A binder for this site on deoxynucleoside monophosphate kinase, from an uncultured Caudovirales phage, has to satisfy several kinds of chemistry at once. A strand presents backbone groups that need hydrogen-bond partners, and the helix beside it mixes greasy side chains, which cost little to take out of water, with charged ones, which cost much more.

Target sequence: MLIGLSGYAQSGKDTVAKFLVDNHGFERIAFADKIKELLYEMNPTVGFEYDGGGWDLRYVVDRDGWDVAKLDPEVRRLLQDLGVGARKVFGDNHWVVEALKFLDRDKNYVITDVRFQNEADWIKSVYSGSVWRVERTGVDAVNNHISEHDLDNWDFDAYIHNNSTLEDLEFAVKTTLMARI

Starting binder, a 64-residue miniprotein: MKLVATVKSDDFYFSLEETDDGKYDVYFKDKDGYDVYFEIDSDDEEKLEIVLRAFFRSLRYAQR

Computed backbone of the complex, before any changes:
Amino acid sequence: MLIGLSGYAQSGKDTVAKFLVDNHGFERIAFADKIKELLYEMNPTVGFEYDGGGWDLRYVVDRDGWDVAKLDPEVRRLLQDLGVGARKVFGDNHWVVEALKFLDRDKNYVITDVRFQNEADWIKSVYSGSVWRVERTGVDAVNNHISEHDLDNWDFDAYIHNNSTLEDLEFAVKTTLMARI
Amino acid sequence: MKLVATVKSDDFYFSLEETDDGKYDVYFKDKDGYDVYFEIDSDDEEKLEIVLRAFFRSLRYAQR
């Protein structure tokens, strides 16, 4: 089973992914993992200091991890530019193909970062998967970038409504799986 | 009333809602327009799961 998760930052989609991994035997995939790997190999200078200096990306990532490294606006810009740039040069499905080309059909996978219509379409049409939207009242897009809004009108296979307790969120995940199985 | 989960496909629509008085409303509609509505009067998630599993099992059997 292949499930793609979509939702704004802080909607709770990472918590939904954690429930799928921890409680339902799913393996986590992110489309951004290959983008991060490529940028890490490029090892650009980031995190410009007051004196105009900076740090090698590998040093920052090895020291602080990706979650902290991504707080730097320059790191975020480089990840976005590399992601968009490779799509422009190699095609819109480049990162989807790279992330999914070695899937084991006997395993269950959750993709945590579905952001573009072609990604959602590919999951459904090529892999017979489903794409879930995680929603939380009062949570808006981080910015106006297309990667935050491209799926706003996409017709999702399921909606998880994260407006209550963590226990209720887990029950919503379990219920949604029951409806698929 | 608040939505808990909504599931849809080419074959069906399903929703689960929590009512203000702590019950759960189940709505199902198939691709032919036949629909089912019922309410589960339970706050025990283990019992809710048993009822929902039985409901989805019965739908899969009827499609065979």
């Amino acid at each position: 089973m292949l499930i793609g998760l979509s939702g704004y930052a802080q909607s709770g989609k990472d918590t939904v992914a954690k429930f799928l991994v921890d409680n339902h035997g799913f393996e986590r995939i992110a489309f951004a993992d290959k983008i991060k790997e490529l940028l890490y190999e490029m090892n650009p200078t980031v995190g410009f200091e007051y004196d105009g200096g900076g740090w090698d990306l590998r040093y920052v990532v090895d020291r602080d991890g990706w979650d902290v490294a991504k707080l730097d606006p320059e790191v975020r810009r480089l990840l976005q530019d590399l992601g968009v740039g490779a799509r422009k040069v190699f095609g819109d499905n480049h990162w989807v193909v790279e992330a999914l080309k070695f899937l084991d059909r006997d395993k269950n996978y959750v993709i945590t970062d579905v952001r573009f219509q072609n990604e959602a379409d590919w999951i459904k049409s090529v892999y017979s998967g489903s794409v879930w939207r995680v929603e939380r009242t009062g949570v808006d897009a981080v910015n106006n970038h297309i990667s935050e809004h491209d799926l706003d009108n996409w017709d999702f296979d399921a909606y998880i409504h994260n407006n209550s307790t963590l226990e209720d969120l887990e029950f919503a995940v379990k219920t949604t799986l029951m409806a698929r199985i | 009333m608040k939505l808990v989960a909504t599931v849809k496909s080419d074959d069906f629509y399903f929703s689960l809602e929590e009512t203000d008085d702590g019950k759960y409303d189940v709505y199902f509609k198939d691709k032919d327009g036949y629909d089912v509505y019922f309410e589960i009067d339970s706050d025990d998630e283990e019992k809710l799961e048993i009822v929902l599993r039985a409901f989805f099992r019965s739908l899969r059997y009827a499609q065979r």

All structures and binding effects described here come from computation rather than measurement.

The site lies at the target's C-terminal end, so residues numbered above 150 always belong to the target. The binder's first strand pairs with the target's backbone at Asp157, Tyr159 and His161, while its second strand and its helix cover the target helix from Asp168 to Ala179. Each variant is built on the reference, the best design so far, and compared with it. The starting binder is the first reference.

The sequence containing methionine in place of Phe56 is predicted to bind the target more loosely. In the reference, this ring on the binder's helix rests against the target's Met178 and Ala179. The variant cannot be placed reliably, so the methionine's contacts are unknown. A flexible chain plausibly covers this patch less well than a broad, rigid ring, and Phe56 stays.

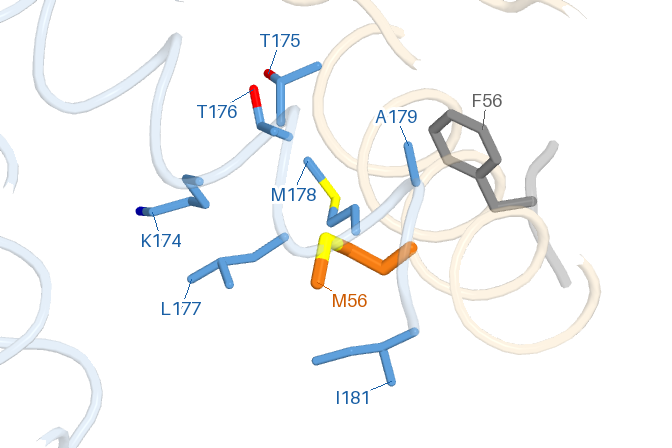
Methionine in place of Phe56, laid onto the earlier design's pose near Met178 and Ala179, with the old side chain gray, the new one orange and target residues blue. Only one of the repeated predictions is pictured each time, with dashes for its possible hydrogen bonds; the discussion ignores those that don't recur across predictions.

Swapped into the reference together, leucine in place of Ala5 and leucine in place of Phe12 leave predicted binding about the same. Ala5 only grazes the target's Tyr159, His161, Ala172 and Thr176, and Phe12 grazes Ala179. The variant docks differently, with neither leucine in lasting contact, so the similar outcome says little about how either would fit the original arrangement. Neither is kept.

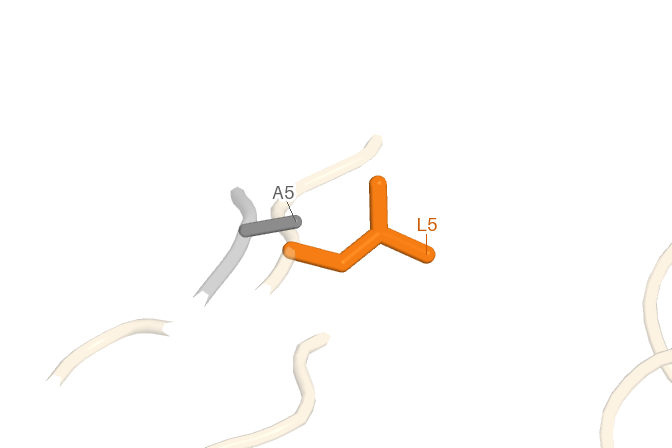
Leucine in place of Ala5, with the old binder laid onto the new pose and no target residue close enough to draw.

Consider lysine in place of Arg53. It makes little difference to predicted binding. The arginine lies against the target's Met178 from the binder's helix, and lysine offers a similar hydrocarbon stem and positive tip. The variant's position on the target is uncertain, however, so there is no telling whether that contact survives. Arg53 remains.

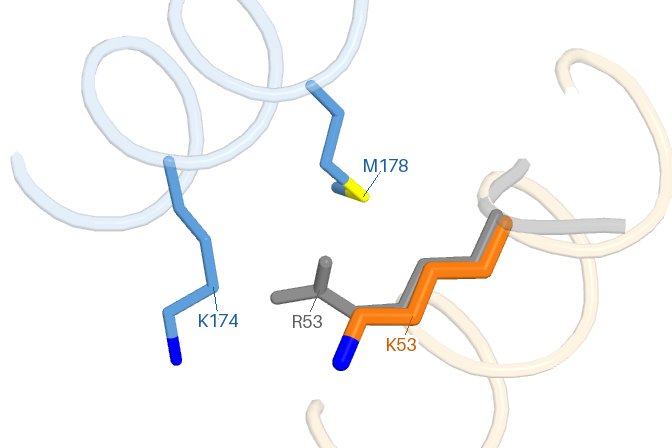
Lysine in place of Arg53, with the target's Lys174 and Met178.

The variant with glutamine in place of Glu45 is expected to bind about as tightly as the reference. Glu45, early in the binder's helix, touches the target's Phe171 and sits near the like charges of Glu167 and Asp168. Glutamine keeps the ring contact and removes the charge, and the binder's Glu18 gains a hydrogen bond to Ser164. The repulsion at position 45 apparently costs little, and the replacement is set aside.

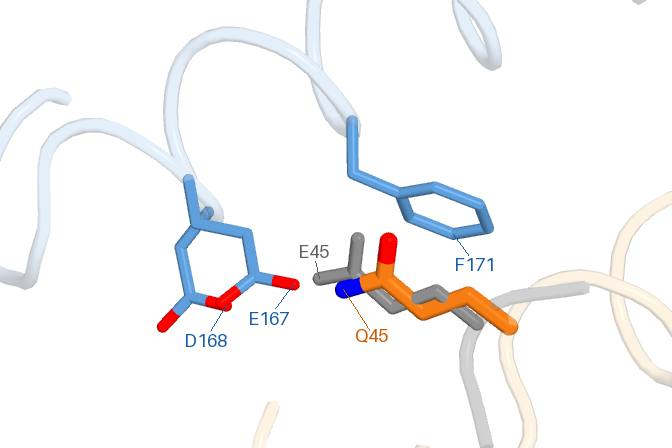
Glutamine in place of Glu45, beside the target's Glu167, Asp168 and Phe171.

Introduced into the reference, leucine in place of Val4 boosts predicted binding. Both residues make the first strand's backbone hydrogen bond to the target's His161, but valine touches Ala172 whereas the longer leucine reaches Asp168. Elsewhere, the binder's Tyr24 settles against Phe171 and Glu18 hydrogen-bonds to Ser164, while Thr6 loses its side-chain contacts with Tyr159 and His161. The extra reach may seat the sheet better against the start of the target helix. This variant becomes the reference.

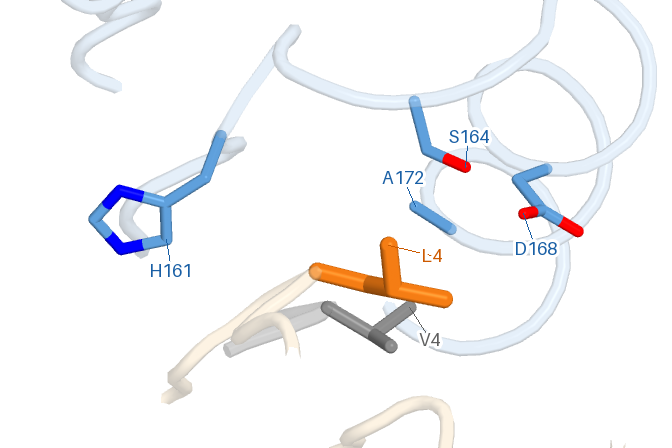
Leucine in place of Val4, among the target's His161, Ser164, Asp168 and Ala172.

Take leucine in place of Tyr24 together with tryptophan in place of Phe56. The pair hurts predicted binding badly. Tyr24, on the binder's third strand, hydrogen-bonds to the target's Asp168 and touches Phe171, while Phe56 covers Met178 and Ala179. No dependable bound structure emerges for the variant. Leucine lacks the hydroxyl for that hydrogen bond and tryptophan may be too bulky, but the loss cannot be assigned to either, and both are dropped.

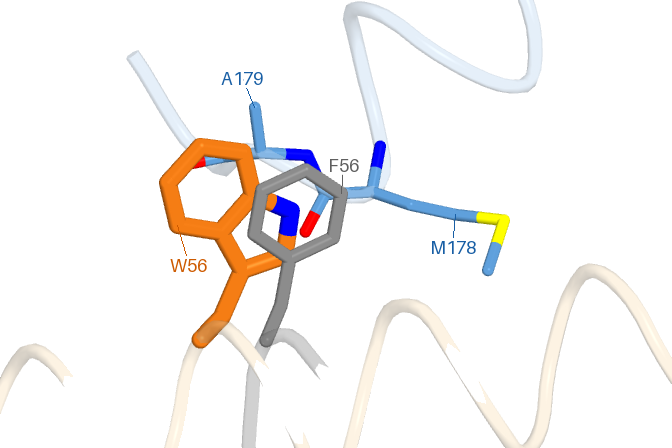
Tryptophan in place of Phe56, with the target's Met178 and Ala179.

The sequence containing tyrosine in place of Phe12 binds with essentially unchanged tightness in the prediction. On the binder's second strand, phenylalanine only brushes the target's Ala179 and Arg180, whereas tyrosine hydrogen-bonds to the backbone of Ala179 and leans on Ile181. The binder's Leu59 also reaches Ile181, and Glu45 forms a salt bridge with Lys174 as Glu49 loses its close packing there. A hydrogen bond at this edge may do little more than replace one to water. Phe12 stays.

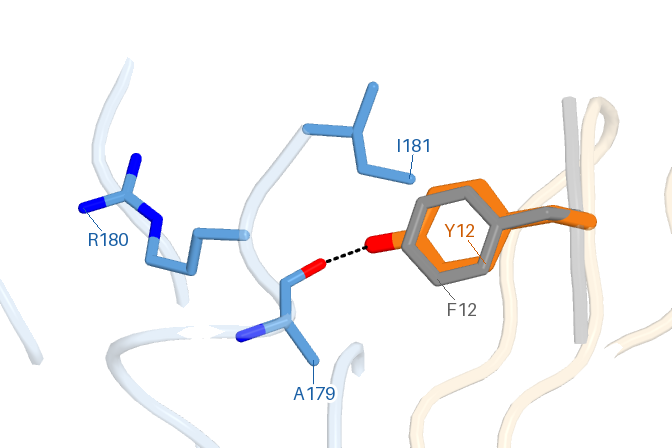
Tyrosine in place of Phe12, near the target's Ala179, Arg180 and Ile181.

Swapped into the reference, lysine in place of Glu18 strengthens computed binding. The glutamate, on the second strand, hydrogen-bonds to the target's Ser164 but holds a negative charge near Asp168. Lysine gives up that hydrogen bond, lies along Asp168 and forms a salt bridge with it, and the binder's Leu16 picks up Ala172. Turning repulsion into attraction is the likely source of the gain, and Lys18 is carried forward.

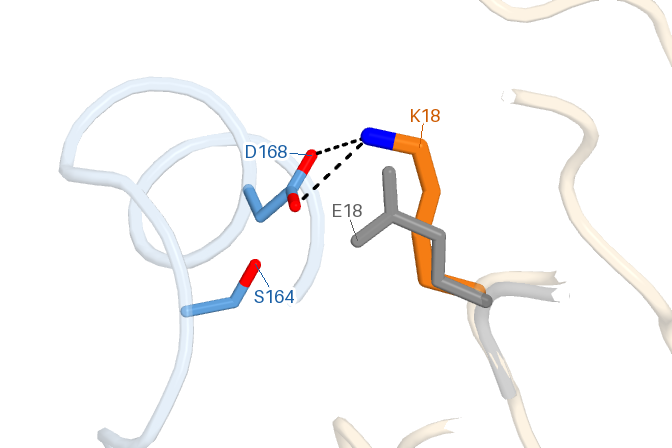
Lysine in place of Glu18, with the target's Ser164 and Asp168.

Consider tyrosine in place of Leu4 along with histidine in place of Lys8. Together they sharply weaken predicted binding. The original residues sit toward opposite ends of the paired strand, making backbone hydrogen bonds to the target's His161 and Asp157, respectively. The variant has no well-defined placement. A tyrosine ring could crowd the space by Asp168 that leucine occupies, though the histidine may contribute just as much. The reference stands.

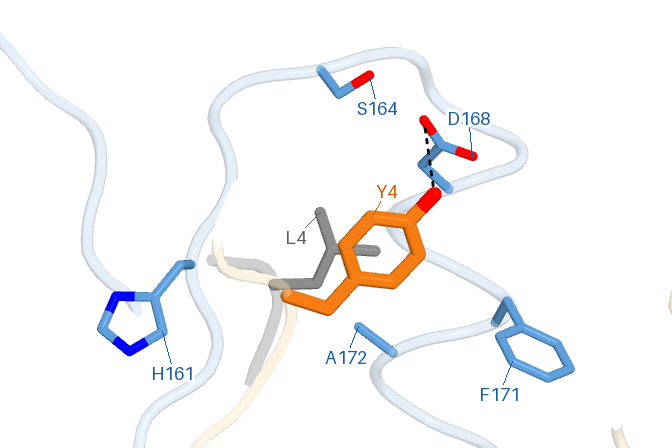
Tyrosine in place of Leu4, with the target's His161, Ser164, Asp168, Phe171 and Ala172.

The variant with methionine in place of Arg53 is predicted to hold the target about as tightly as before. Methionine touches the target's Met178 just as arginine does, and the binder's Lys2 gains a contact with Ser164. Together with the lysine result, this suggests that a long side chain serves at position 53 whether or not it is charged. The replacement is not adopted.

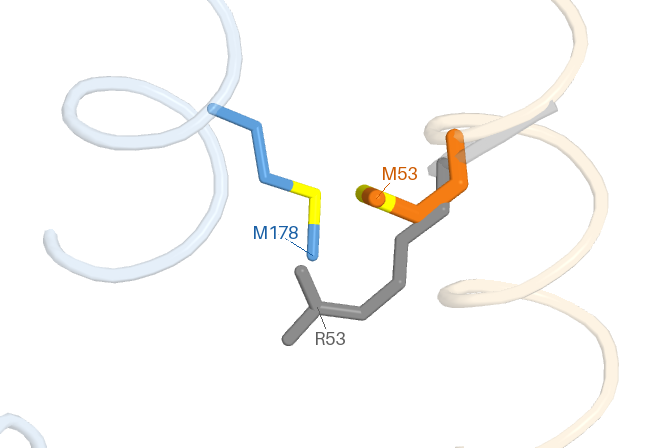
Methionine in place of Arg53, beside the target's Met178.

Added to the reference, glutamate in place of Thr6 and isoleucine in place of Leu16 improve predicted binding. In the reference, Thr6 makes only its backbone hydrogen bond to the target's Tyr159. Glutamate keeps it, lies against the tyrosine and hydrogen-bonds to His161. Isoleucine retains leucine's contacts with Phe171 and Thr175 but not Ala172, which the binder's Ala5 now touches. Lys2 meets Ser164 and Lys8 meets Tyr159, while Tyr24 loses its hydrogen bond to Asp168.

Glutamate's reach and isoleucine's preference for strands are both plausible benefits, and this variant cannot separate them. Both enter the reference.

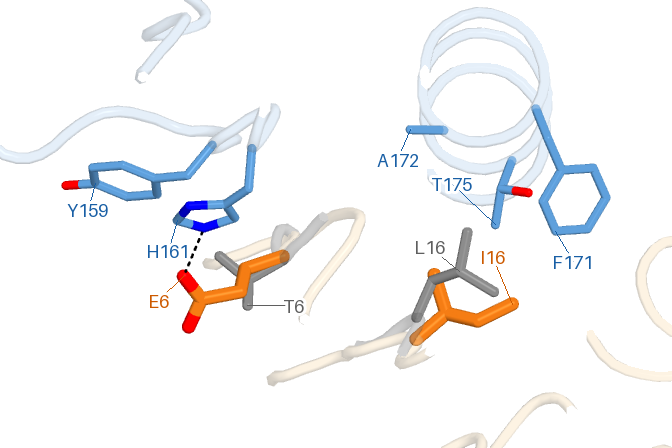
Glutamate in place of Thr6 and isoleucine in place of Leu16, with the target's Tyr159, His161, Phe171, Ala172 and Thr175.

Take tyrosine in place of Phe12 again, now on the updated reference. It has no appreciable effect on predicted binding. A glancing contact with the target's Ala179 once more gives way to a hydrogen bond to its backbone and contact with Ile181, and the binder's Phe14 also reaches Ala179. The repeat suggests that these peripheral contacts add little, and phenylalanine is retained.

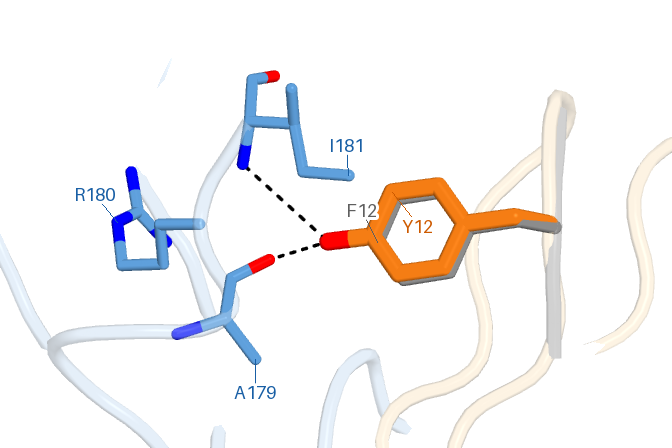
Tyrosine in place of Phe12, alongside the target's Ala179, Arg180 and Ile181.

The sequence containing asparagine in place of Leu4 and tyrosine in place of Phe56 is predicted to bind far more loosely. The binder shifts to another pose, in which position 4 no longer holds the target's His161 and Asp168, position 56 leaves Met178 and Ala179, and neither finds a stable partner. Both replacements add polar groups where hydrocarbon met the target, which may make burial costly, but their separate effects are unknown. Both are discarded.

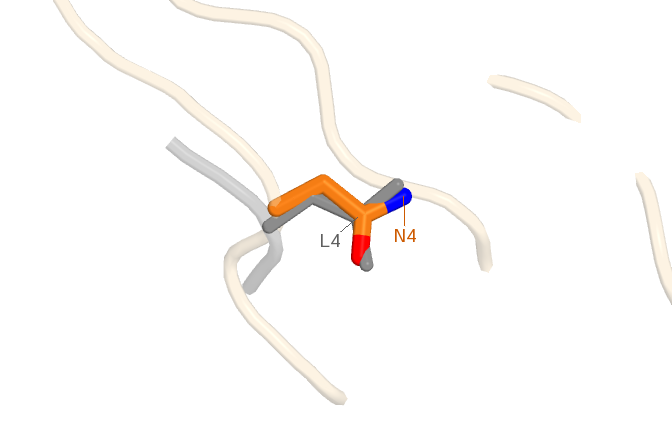
Asparagine in place of Leu4, with the old binder laid onto the new pose and no target residue near enough to show.

Swapped into the reference, methionine in place of Leu48 impairs predicted binding. Either residue reaches the target's Phe171 from the binder's helix, and the variant even adds contacts, from Phe14 to Ala179 and from Tyr24 to Asp168, the latter including a hydrogen bond. The contacts therefore do not explain the loss. Branched leucine may simply fit the ring more snugly, and it stays.

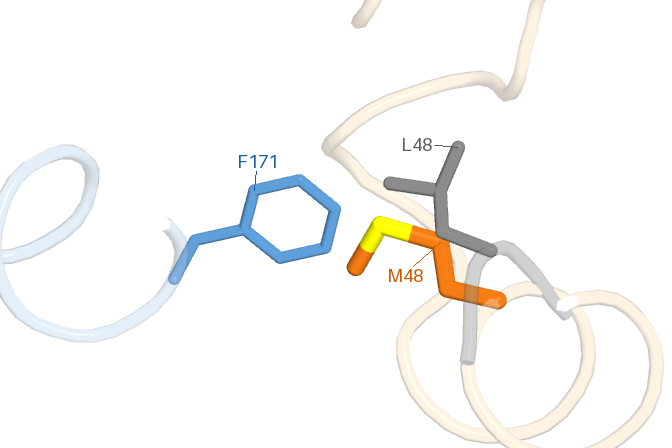
Methionine in place of Leu48, against the target's Phe171.

Consider arginine in place of Lys8. It leaves expected binding much as it is. Both residues hydrogen-bond through the backbone to the target's Asp157 and lie against Tyr159. The backbone bond needs no particular side-chain tip, and either long stem can apparently cover the ring. Lys8 is kept.

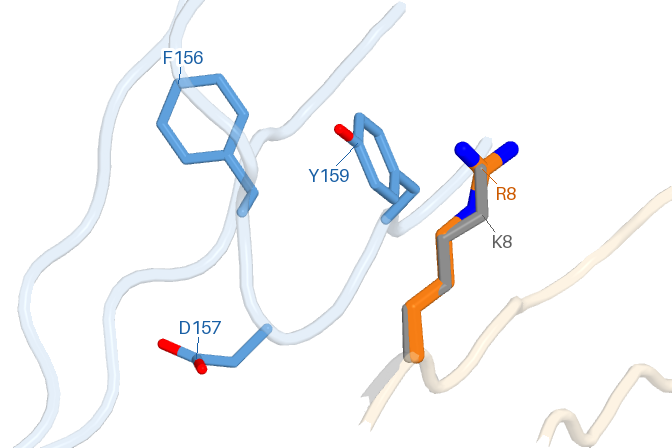
Arginine in place of Lys8, with the target's Phe156, Asp157 and Tyr159.

The variant with isoleucine in place of Val7 and glycine in place of Lys47 is predicted to bind more tightly. Valine, on the first strand, touches the target's Thr176 and Ala179, while isoleucine keeps Thr176 and trades Ala179 for Ile181. Position 47, in the binder's helix, has no persistent target contact in either form. Leu4 gains Phe171 and Ile16 loses Thr175. The binder's Arg60 gives up its packing and hydrogen bond with Ile181 and ends up near the like charge of Arg180.

A larger hydrophobic group at position 7 is the more direct explanation, but an indirect effect of the glycine cannot be excluded. Both are carried forward.

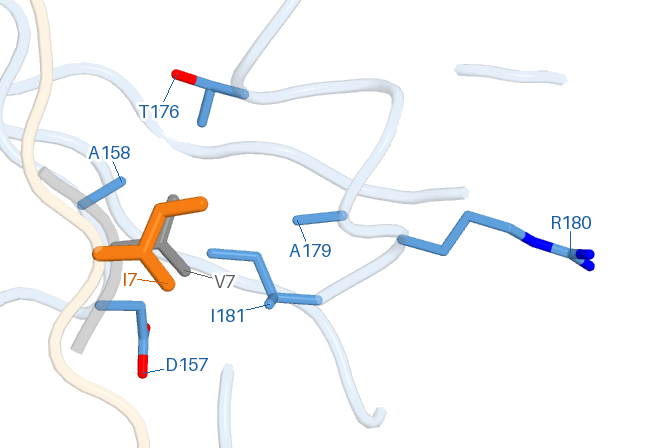
Isoleucine in place of Val7, with the target's Thr176, Ala179 and Ile181 among the surrounding residues.

Introduced into the reference, threonine in place of Lys2 and glutamate in place of Val36 do not noticeably alter predicted binding. Lys2 rests against the target's Ser164, while the shorter threonine only skims Asn163 and Ser164. Position 36, on the fourth strand, stays clear of the target either way. The Ser164 contact seems dispensable, and neither replacement is kept.

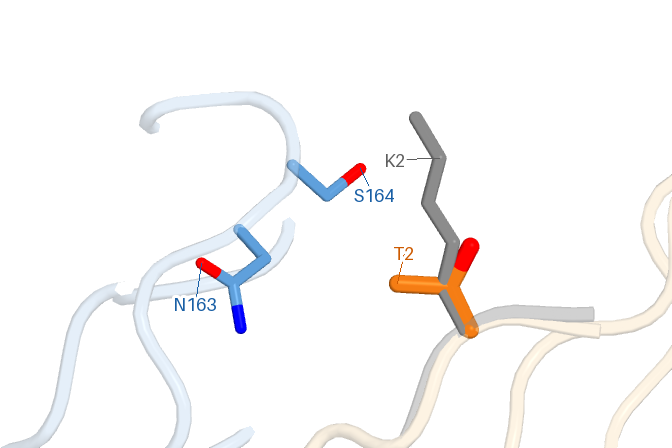
Threonine in place of Lys2, near the target's Asn163 and Ser164.

The best design overall carries Leu4, Glu6, Ile7, Ile16, Lys18 and Gly47. It is predicted to bind far better than the starting binder, and its interface is modelled with confidence.

Final sequence: MKLLAEIKSDDFYFSIEKTDDGKYDVYFKDKDGYDVYFEIDSDDEEGLEIVLRAFFRSLRYAQR

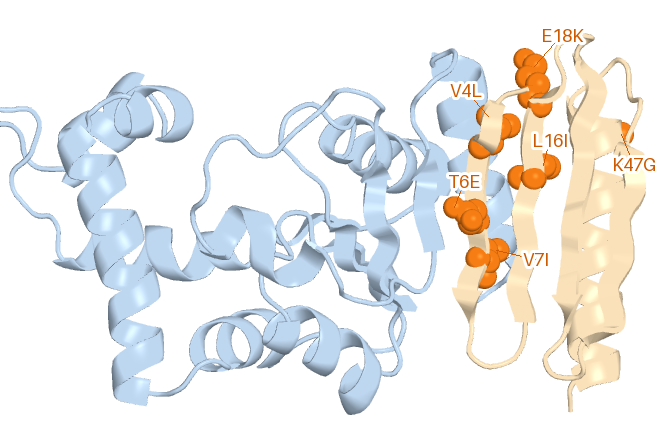
The whole final complex, with the target pale blue, the binder pale orange and side chains that differ from the start as orange spheres.

The predictions favor a binder whose positions 4, 6 and 8 pair through the backbone with the target's His161, Tyr159 and Asp157. Along that strand they favor leucine at 4, and lysine or arginine serves equally at 8. Glutamate at 6 and isoleucine at 7 also appear suitable, though each arrives with a second replacement. The target's Phe171 is surrounded by the binder's Leu4, Ile16, Tyr24, Leu48 and Leu52, and its Met178 and Ala179 are best covered by phenylalanine at 56 among the residues tried. The clearest charge preference is for lysine at 18, opposite Asp168, while the binder's Glu45 and Glu49 pair with Lys174.

The predictions argue against an acid at 18 and against methionine at 48 or 56. Tyrosine or asparagine at 4, histidine at 8, leucine at 24, and tryptophan or tyrosine at 56 also warrant caution, although their large predicted losses come only from paired replacements. Adding a hydroxyl at 12 or removing the charge at 45 or 53 brings no computed benefit.